# Mutating an antibody Fv against a Bacillales 3'-5' exonuclease

The target is a 3'-5' exonuclease from Bacillales, possibly a single domain of it.

Target sequence: MKIFNGKVVCPRCDGNGLVYKSKITNLDLIIYICDECEACWKDEKIRLENFQDLTTFLESKGLTYKDAQIHDLGYEWKS

Starting Fv (chains prefixed H: and L:, each numbered sequentially; target residues have no prefix): VH: QITLKESGPTLVKPTQTLTLTCTVSGFSLTKYSVHWIRQPPGKALEWLGVIRTRGRAYYNAAFMSRLTITKDNSKNQVVLTMNNMDPVDTATYYCARIPSLYRALAYWGQGTLVTVSS VL: DIQMTQSPSSLSASVGDRVTITCKASQDIGKQVAWYQQKPGKAPKLLIYDASNRDTGVPDRFSGSGYGTDFTFTISSLQPEDIATYFCQQYFRRHSTFGQGTKLEIK

The predicted pose of the binder on its target:
């Protein structure tokens, strides 16, 4: 897992995206999202093998992106 | 050399739909997001929205109901569509790469003035 | 959307003066703030990113600081060529917002 200035680098974006921590409040669930490609992870293990697309993940929970109540918790969650 | 260039009509009548095209060079739309920003004459910059590398768009809530941003990666084009234009929408429209947390580089197009009048 | 409240809206200062401009975010945005210089008829030029980092080629007299909600941009010794409008920009996550701008004039 690559870190740049205290921020987690997205493994799918080849260094173009950074992973921020969020809470989906209407699911009471923590999720980690790339700010560029929207790959997401359900835990702090940010690996190329373990991502889902944010839209696909939300649909699996019966939500659209518009309906999800995502509260941003920032980029410096790993340090 | 990285460039972005806005093209489209410079005069639009009220109620018409504006379509602007941003043509990019020197980088891939599969690797970088492109933003649209406008500036009414003598006024502040207004962020309109972004299209992300995988095609997801996000919009300023104030424009969300009448704004669409799309792209064609193979043509190096990002397209802004804004419905129901009004004279208050008269502005210079820019496409840009703006700072992200990992990449600090900013590149702006030259801008195109769009006038909305009868 | 995250609001950026920039102050002052205009400022008049003499060559050699220290100039300070502030932006306040409506929520914690870490240090995801940029500062731009814009001259009439031109696109904005990036000066500062991530609150405090100068872009390549930007003179040392330009600096920035802040974290969370309160951000400051400083010109340590004003030069005649610094006449411009200055904007802050937040880029936290998937949205962006600009401050209202500060028009800087030389006395």
């Amino acid at each position: 897992m690559k870190i740049f200035n205290g921020k987690v680098v997205c493994p799918r974006c080849d260094g173009n995206g950074l992973v921020y921590k969020s809470k989906i409040t209407n699911l009471d669930l923590i999720i980690y999202i790339c700010d560029e490609c929207e790959a997401c992870w359900k835990d702090e293990k940010i690996r190329l093998e373990n991502f889902q697309d944010l839209t696909t993940f939300l649909e699996s929970k019966g939500l659209t992106y518009k309906d999800a109540q995502i509260h941003d918790l920032g980029y410096e969650w790993k340090s | 050399q990285i460039t972005l260039k806005e093209s489209g009509p410079t005069l639009v009548k009220p109620t018409q739909t504006l379509t602007l095209t941003c043509t990019v060079s020197g980088f891939s739309l599969t690797k970088y997001s492109v933003h649209w920003i406008r500036q009414p004459p003598g006024k502040a910059l207004e962020w309109l929205g972004v299209i992300r590398t995988r095609g997801r768009a996000y919009y300023n809530a104030a424009f969300m109901s009448r704004l669409t941003i799309t792209k064609d990666n193979s043509k190096n084009q990002v397209v802004l569509t804004m419905n129901n234009m009004d004279p208050v929408d008269t502005a210079t429209y820019y496409c840009a790469r703006i700072p992200s947390l990992y990449r600090a580089l900013a590149y702006w197009g030259q801008g195109t003035l769009v006038t909305v009048s009868s | 959307d995250i609001q950026m409240t920039q102050s002052p809206s205009s400022l008049s200062a003499s060559v050699g003066d220290r100039v300070t401009i502030t932006c306040k975010a409506s929520q914690d945005i870490g240090k995801q703030v940029a500062w731009y210089q814009q001259k009439p008829g031109k696109a904005p030029k990036l000066l500062i990113y991530d609150a405090s980092n100068r872009d390549t080629g930007v003179p040392d007299r330009f600096s920035g600081s802040g974290y969370g909600t309160d951000f400051t941009f400083t010109i340590s010794s004003l030069q005649p060529e610094d006449i411009a409008t200055y904007f802050c920009q937040q880029y936290f996550r998937r949205h962006s917002t600009f401050g209202q701008g500060t028009k800087l004039e030389i006395k």

All structures and binding effects described here come from computation rather than experiment.

1. Q: What does H:L101F do in CDR-H3? A: It is predicted to be harmless but no improvement, so the parent keeps leucine. Leucine rests against the target's K7 and L18, while phenylalanine lies against F4, V9 and G15. This largely nonpolar patch seems to accept either hydrophobic side chain.

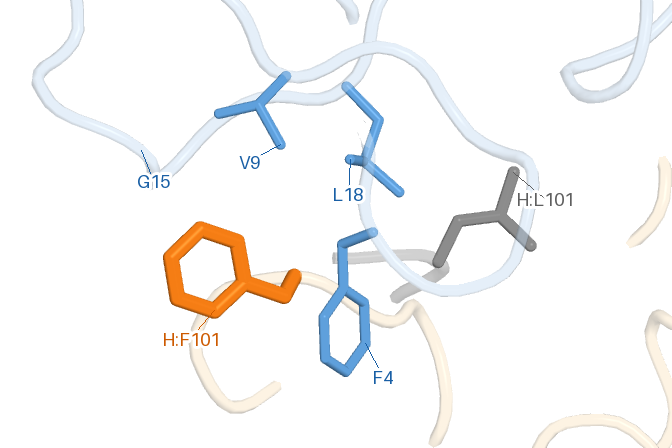
H:L101F near F4, V9, G15 and L18, with the parent overlaid on the new pose (old side chain gray, new orange, target residues blue). Throughout, dashed lines are the polar contacts of just the one model drawn; a bond that most other predictions lack is treated as absent in the text.

2. Q: What about H:R54V in CDR-H2? A: The modelled interface improves greatly, and this variant becomes the parent. Arginine forms a salt bridge with D53 but sits against R12, another positive charge. With valine the pose shifts: the residue nestles against E36, C37 and E38, and its backbone hydrogen-bonds to that of E36. H:R52 also gains a salt bridge to E36. Relief of repulsion and a closer fit probably outweigh the bonds lost.

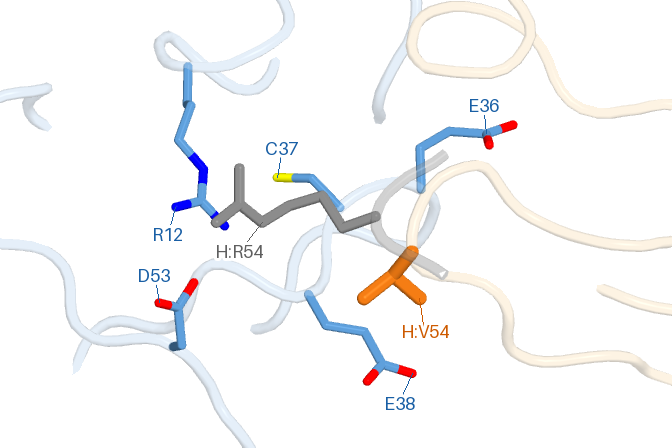
H:R54V with target residues R12, E36, C37, E38 and D53.

3. Q: How does the charge reversal L:D50R fare in CDR-L2? A: It is expected to reduce affinity sharply and is dropped. Aspartate hydrogen-bonds to N5, whereas arginine only grazes F4. The binder moves, and H:V54 loses its backbone bond to E36, suggesting that the cost spreads to the heavy chain.

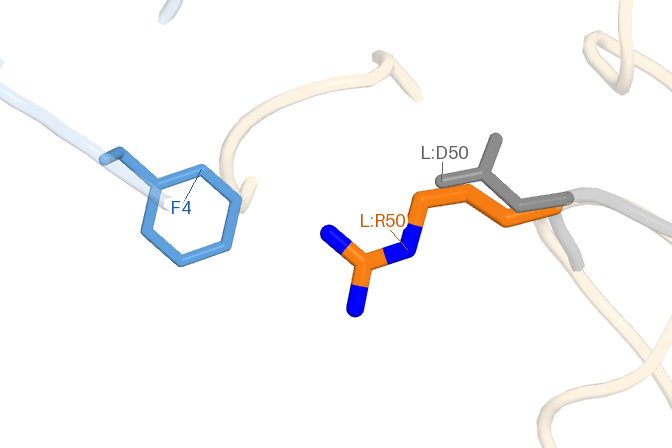
L:D50R near F4, with the parent overlaid on the new pose.

4. Q: What happens with H:T53Y+H:R56I in CDR-H2? A: The pair is predicted to be very damaging, and the parent stays. H:T53 hydrogen-bonds with E36, while H:R56 pairs with E38 and leans on Y65. The variant cannot be placed reliably, so its contacts are unknown, and the blame cannot be divided between the mutations.

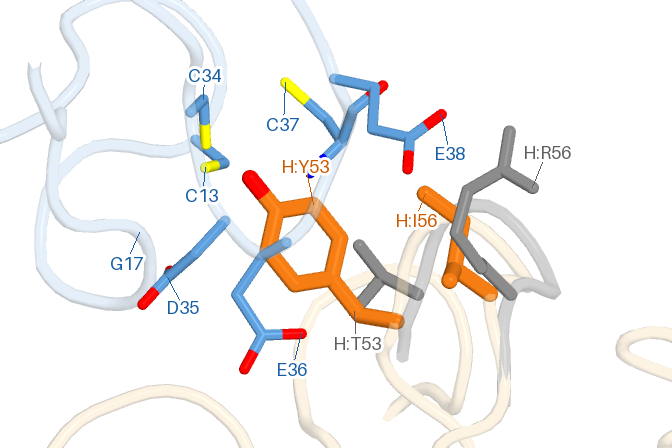
H:T53Y+H:R56I laid onto the parent's pose, near target residues including D35, E36, C37 and E38.

5. Q: How does H:V54R+L:R94H compare with the parent? A: It is far less likely to bind, by the model, and is set aside. H:R54 again sits near R12, without valine's backbone bond to E36. In CDR-L3, histidine trades arginine's salt bridge with D72 for a hydrogen bond to Y20. Variant 2 suggests that the reversion contributes, but histidine's share is unclear.

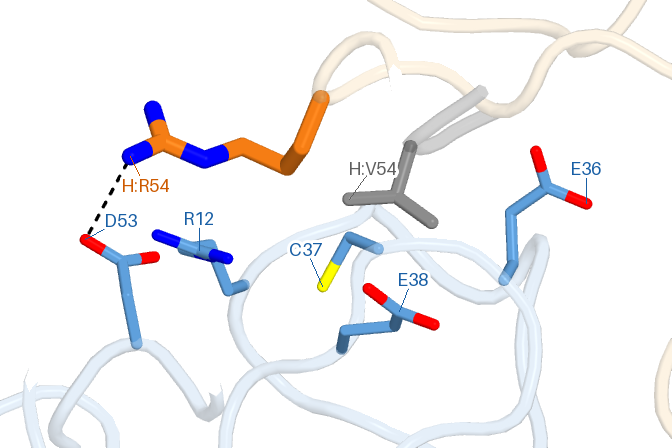
H:V54R with target residues R12, E36, C37, E38 and D53.

6. Q: What does H:R56K do? A: It is predicted to be very harmful, so arginine stays. The parent's arginine lies against E38 and Y65 and forms a salt bridge with E38. Lysine keeps the charge yet yields no dependable pose, so arginine's reach or flat guanidinium group may matter.

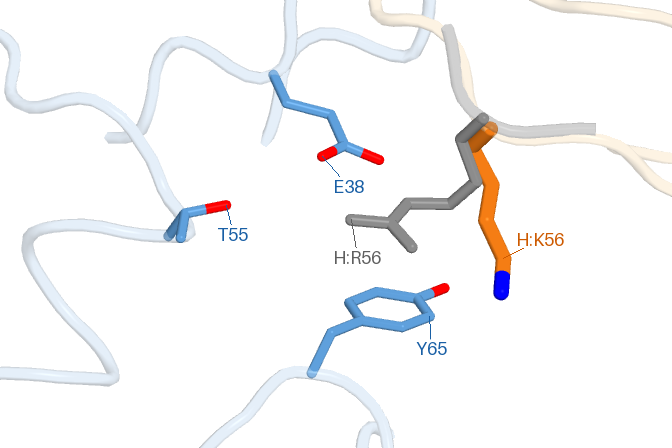
H:R56K laid onto the parent's pose, beside E38, T55 and Y65.

7. Q: And a small polar residue there, H:R56S? A: The modelled interface deteriorates badly, and serine is rejected. Again the binder has no trustworthy placement. Short and neutral, serine presumably cannot replace arginine's contacts with E38 and Y65.

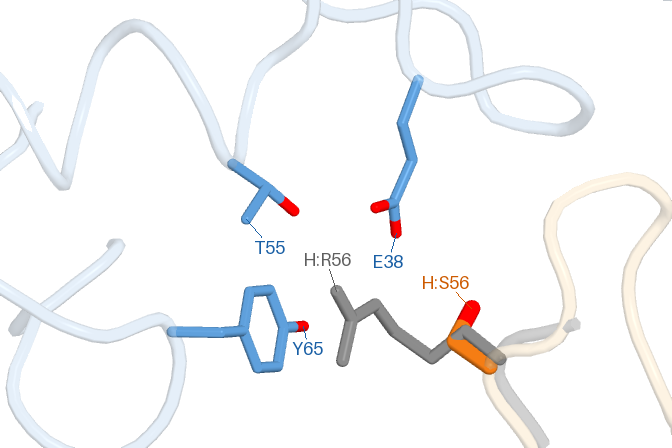
H:R56S laid onto the parent's pose, beside E38, T55 and Y65.

8. Q: What is the effect of L:R94Y? A: It is expected to reduce affinity greatly and is not kept. Arginine touches Y20 and D35 and forms a salt bridge with D72. Tyrosine instead hydrogen-bonds to the backbone of D35 and E36, while H:R52 switches its salt bridge from E36 to E38. On this acidic surface, the new bonds apparently cannot make up for a positive charge.

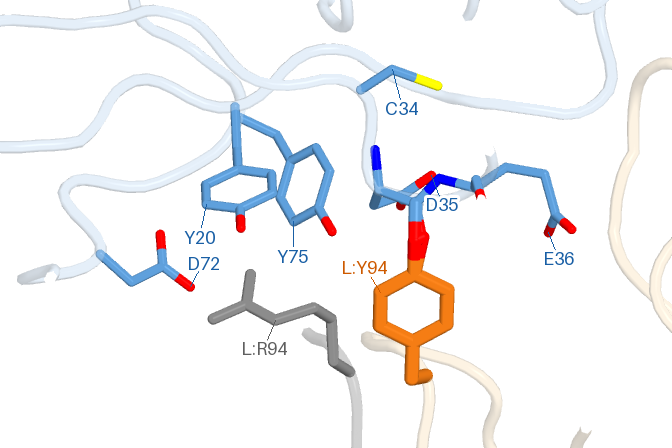
L:R94Y with target residues Y20, C34, D35, E36, D72 and Y75.

9. Q: What follows from H:L101G? A: It is predicted to be highly damaging, so leucine remains. In the current parent, leucine covers F4, V9, G15, N16 and L18, whereas glycine merely brushes F4 and L18. The pose shifts and CDR-H2 loses contacts with E36 and E38, suggesting that hydrophobic bulk here helps seat the whole binder.

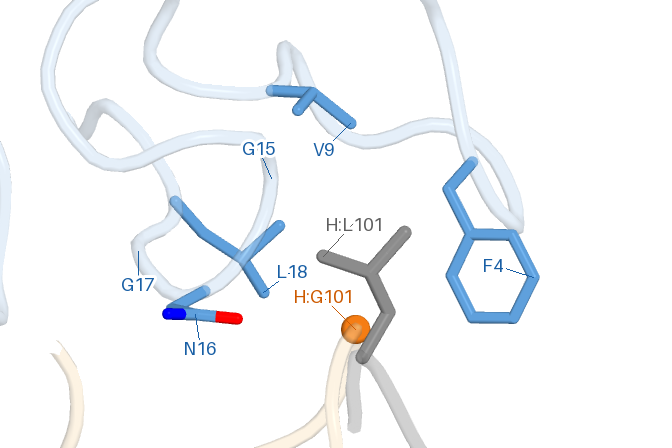
H:L101G with target residues F4, V9, G15, N16, G17 and L18.

10. Q: How does H:Y32F+H:S33K fare in CDR-H1? A: The variant is much less likely to bind, by the model, and is discarded. Phenylalanine loses tyrosine's contact with N16, and lysine replaces serine's hydrogen bond to E36 with a salt bridge. The binder shifts, and H:R52, H:T53 and H:V54 each lose a bond to E36. Lysine may compete with them, though neither mutation is tested alone.

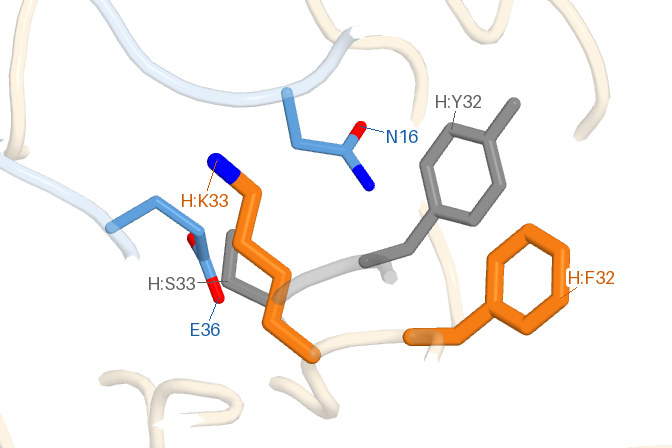
H:Y32F+H:S33K beside target residues N16 and E36.

11. Q: What about H:Y32E by itself? A: The modelled interface deteriorates sharply, and tyrosine stays. Its ring rests on N16, while glutamate scarcely reaches N16 or E36, and neighbouring H:S33 loses its hydrogen bond to E36. Lost packing and an added negative charge near E36 are plausible causes.

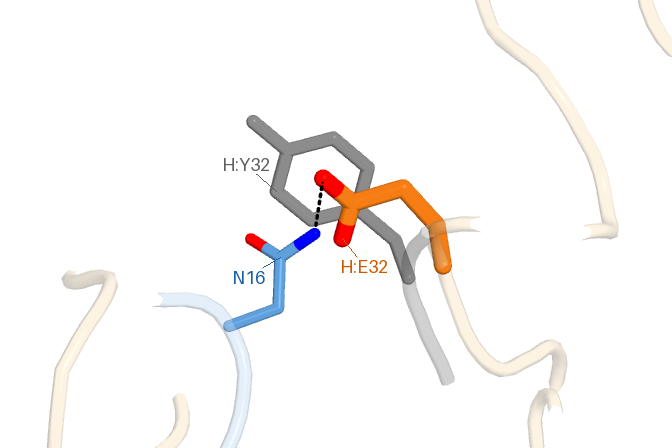
H:Y32E beside target residue N16.

12. Q: What do two hydrophobic replacements, H:V54F+L:R94L, do? A: Together they are predicted to be very harmful, and neither is kept. In a shifted pose, phenylalanine lies against R12 and C37, without valine's backbone bond to E36. Leucine contacts E38 and Y65, and the salt bridge to D72 is gone. Either loss could explain the result.

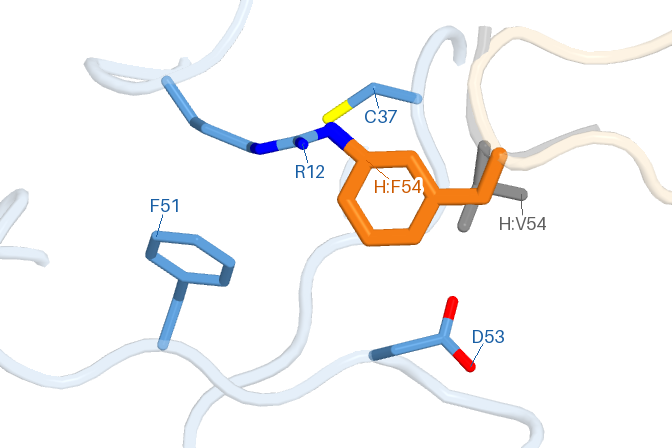
H:V54F near R12, C37, F51 and D53, with the parent overlaid on the new pose.

13. Q: What happens with H:R52K+L:Q32E? A: The pair is expected to enhance affinity, and both mutations enter the parent. Lysine preserves arginine's packing and salt bridge with E36. In CDR-L1, glutamate turns a hydrogen bond with K7 into a salt bridge. That charge pair is the visible difference, but no variant separates the two contributions.

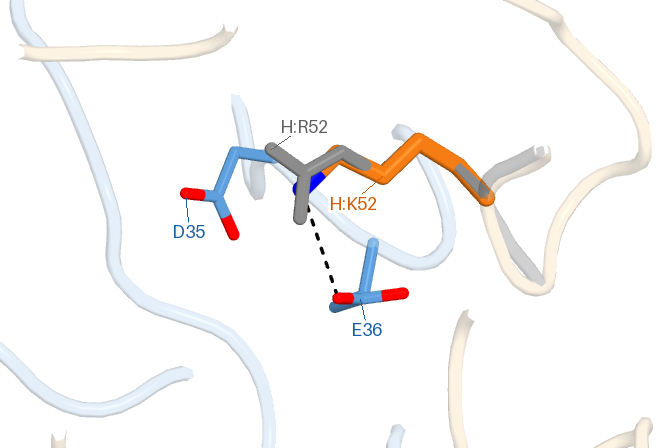
H:R52K beside target residues D35 and E36.

14. Q: How does L:H95R fare in CDR-L3? A: It is predicted to be tolerated, with essentially no change, and the parent keeps histidine. Neither side chain makes a lasting contact with the target, which probably explains the indifference.

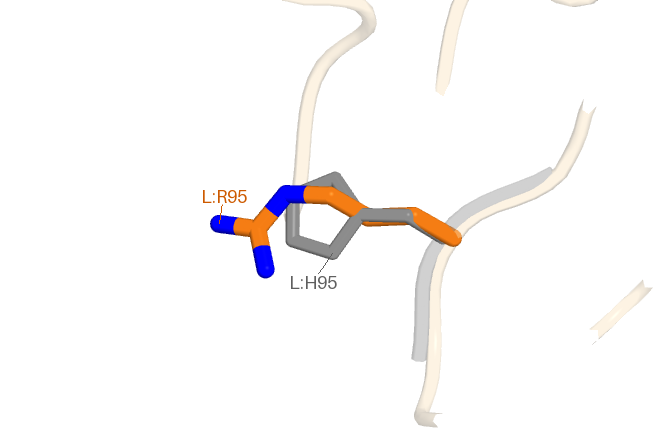
L:H95R, with no target residue close enough to draw.

15. Q: What does H:S100G do in CDR-H3? A: It is predicted to be advantageous and is carried forward. Serine hydrogen-bonds to N16, while glycine makes only faint contact with it, so the contacts do not explain the gain. Glycine might let the loop adopt a more comfortable shape.

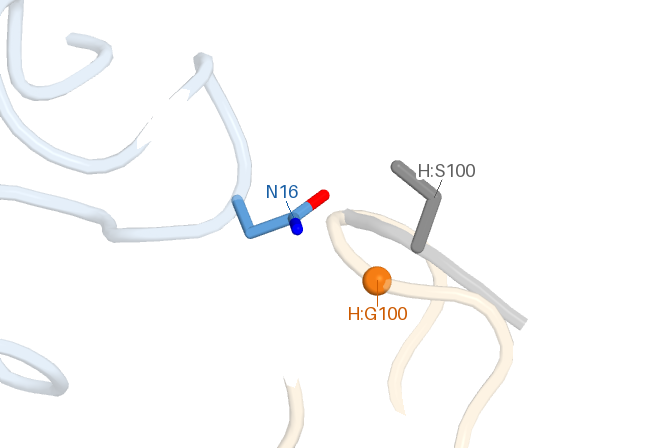
H:S100G beside target residue N16.

16. Q: And H:L101D, next door? A: The variant is far less likely to bind, by the model, and leucine is retained. Its broad contact with F4, V9, G15, N16 and L18 shrinks to aspartate's light touch on F4, and H:Y102 also loses contact with F4. A short, charged side chain seems poorly suited to this patch.

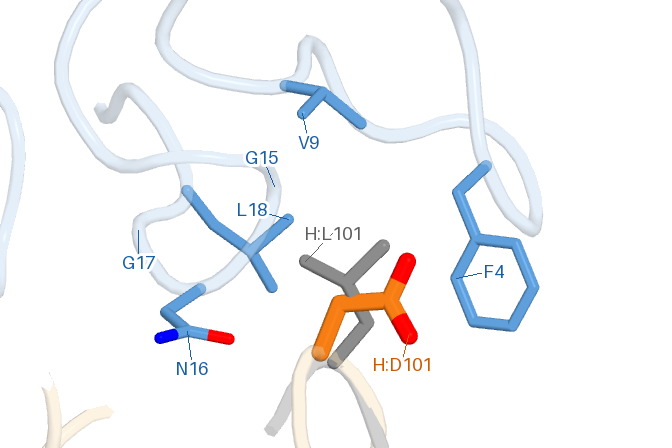
H:L101D with target residues F4, V9, G15, N16, G17 and L18.

The best design overall carries H:R52K+H:R54V+H:S100G+L:Q32E. By the model, it is far more likely to bind than the starting Fv, and its interface is predicted with confidence.

Final Fv: VH: QITLKESGPTLVKPTQTLTLTCTVSGFSLTKYSVHWIRQPPGKALEWLGVIKTVGRAYYNAAFMSRLTITKDNSKNQVVLTMNNMDPVDTATYYCARIPGLYRALAYWGQGTLVTVSS VL: DIQMTQSPSSLSASVGDRVTITCKASQDIGKEVAWYQQKPGKAPKLLIYDASNRDTGVPDRFSGSGYGTDFTFTISSLQPEDIATYFCQQYFRRHSTFGQGTKLEIK

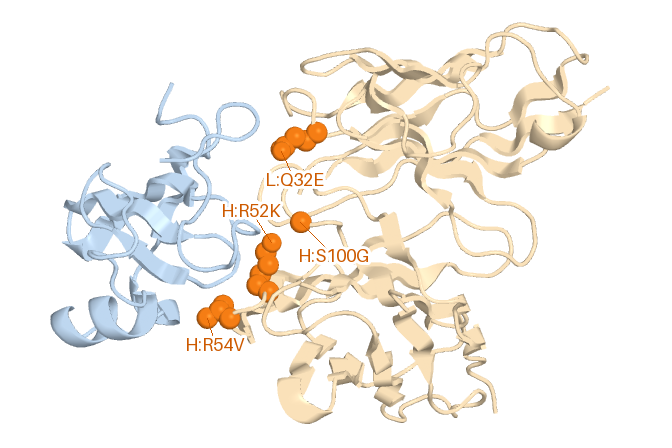
The final complex, with the target pale blue, the binder pale orange and the side chains that differ from the start as orange spheres.

What does this target want from a binder? The predictions favor a close fit around its E36, C37 and E38. That means small hydrogen-bonding residues at H:33 and H:53, a positive charge at H:52, compact valine at H:54, and arginine specifically at H:56. The patch around F4, V9 and L18 calls for a sizeable hydrophobic residue at H:101, with glycine preferred to serine at H:100 and tyrosine at H:32 against N16.

On the light chain, the favored design offers polar and charged partners: L:R93 and L:R94 for D72, L:E32 for K7, and L:D50 for N5. The predictions argue against arginine at H:54 near R12, arginine at L:50, and glutamate at H:32. They also disfavor glycine or aspartate at H:101, and giving up the arginines at H:56 and L:94.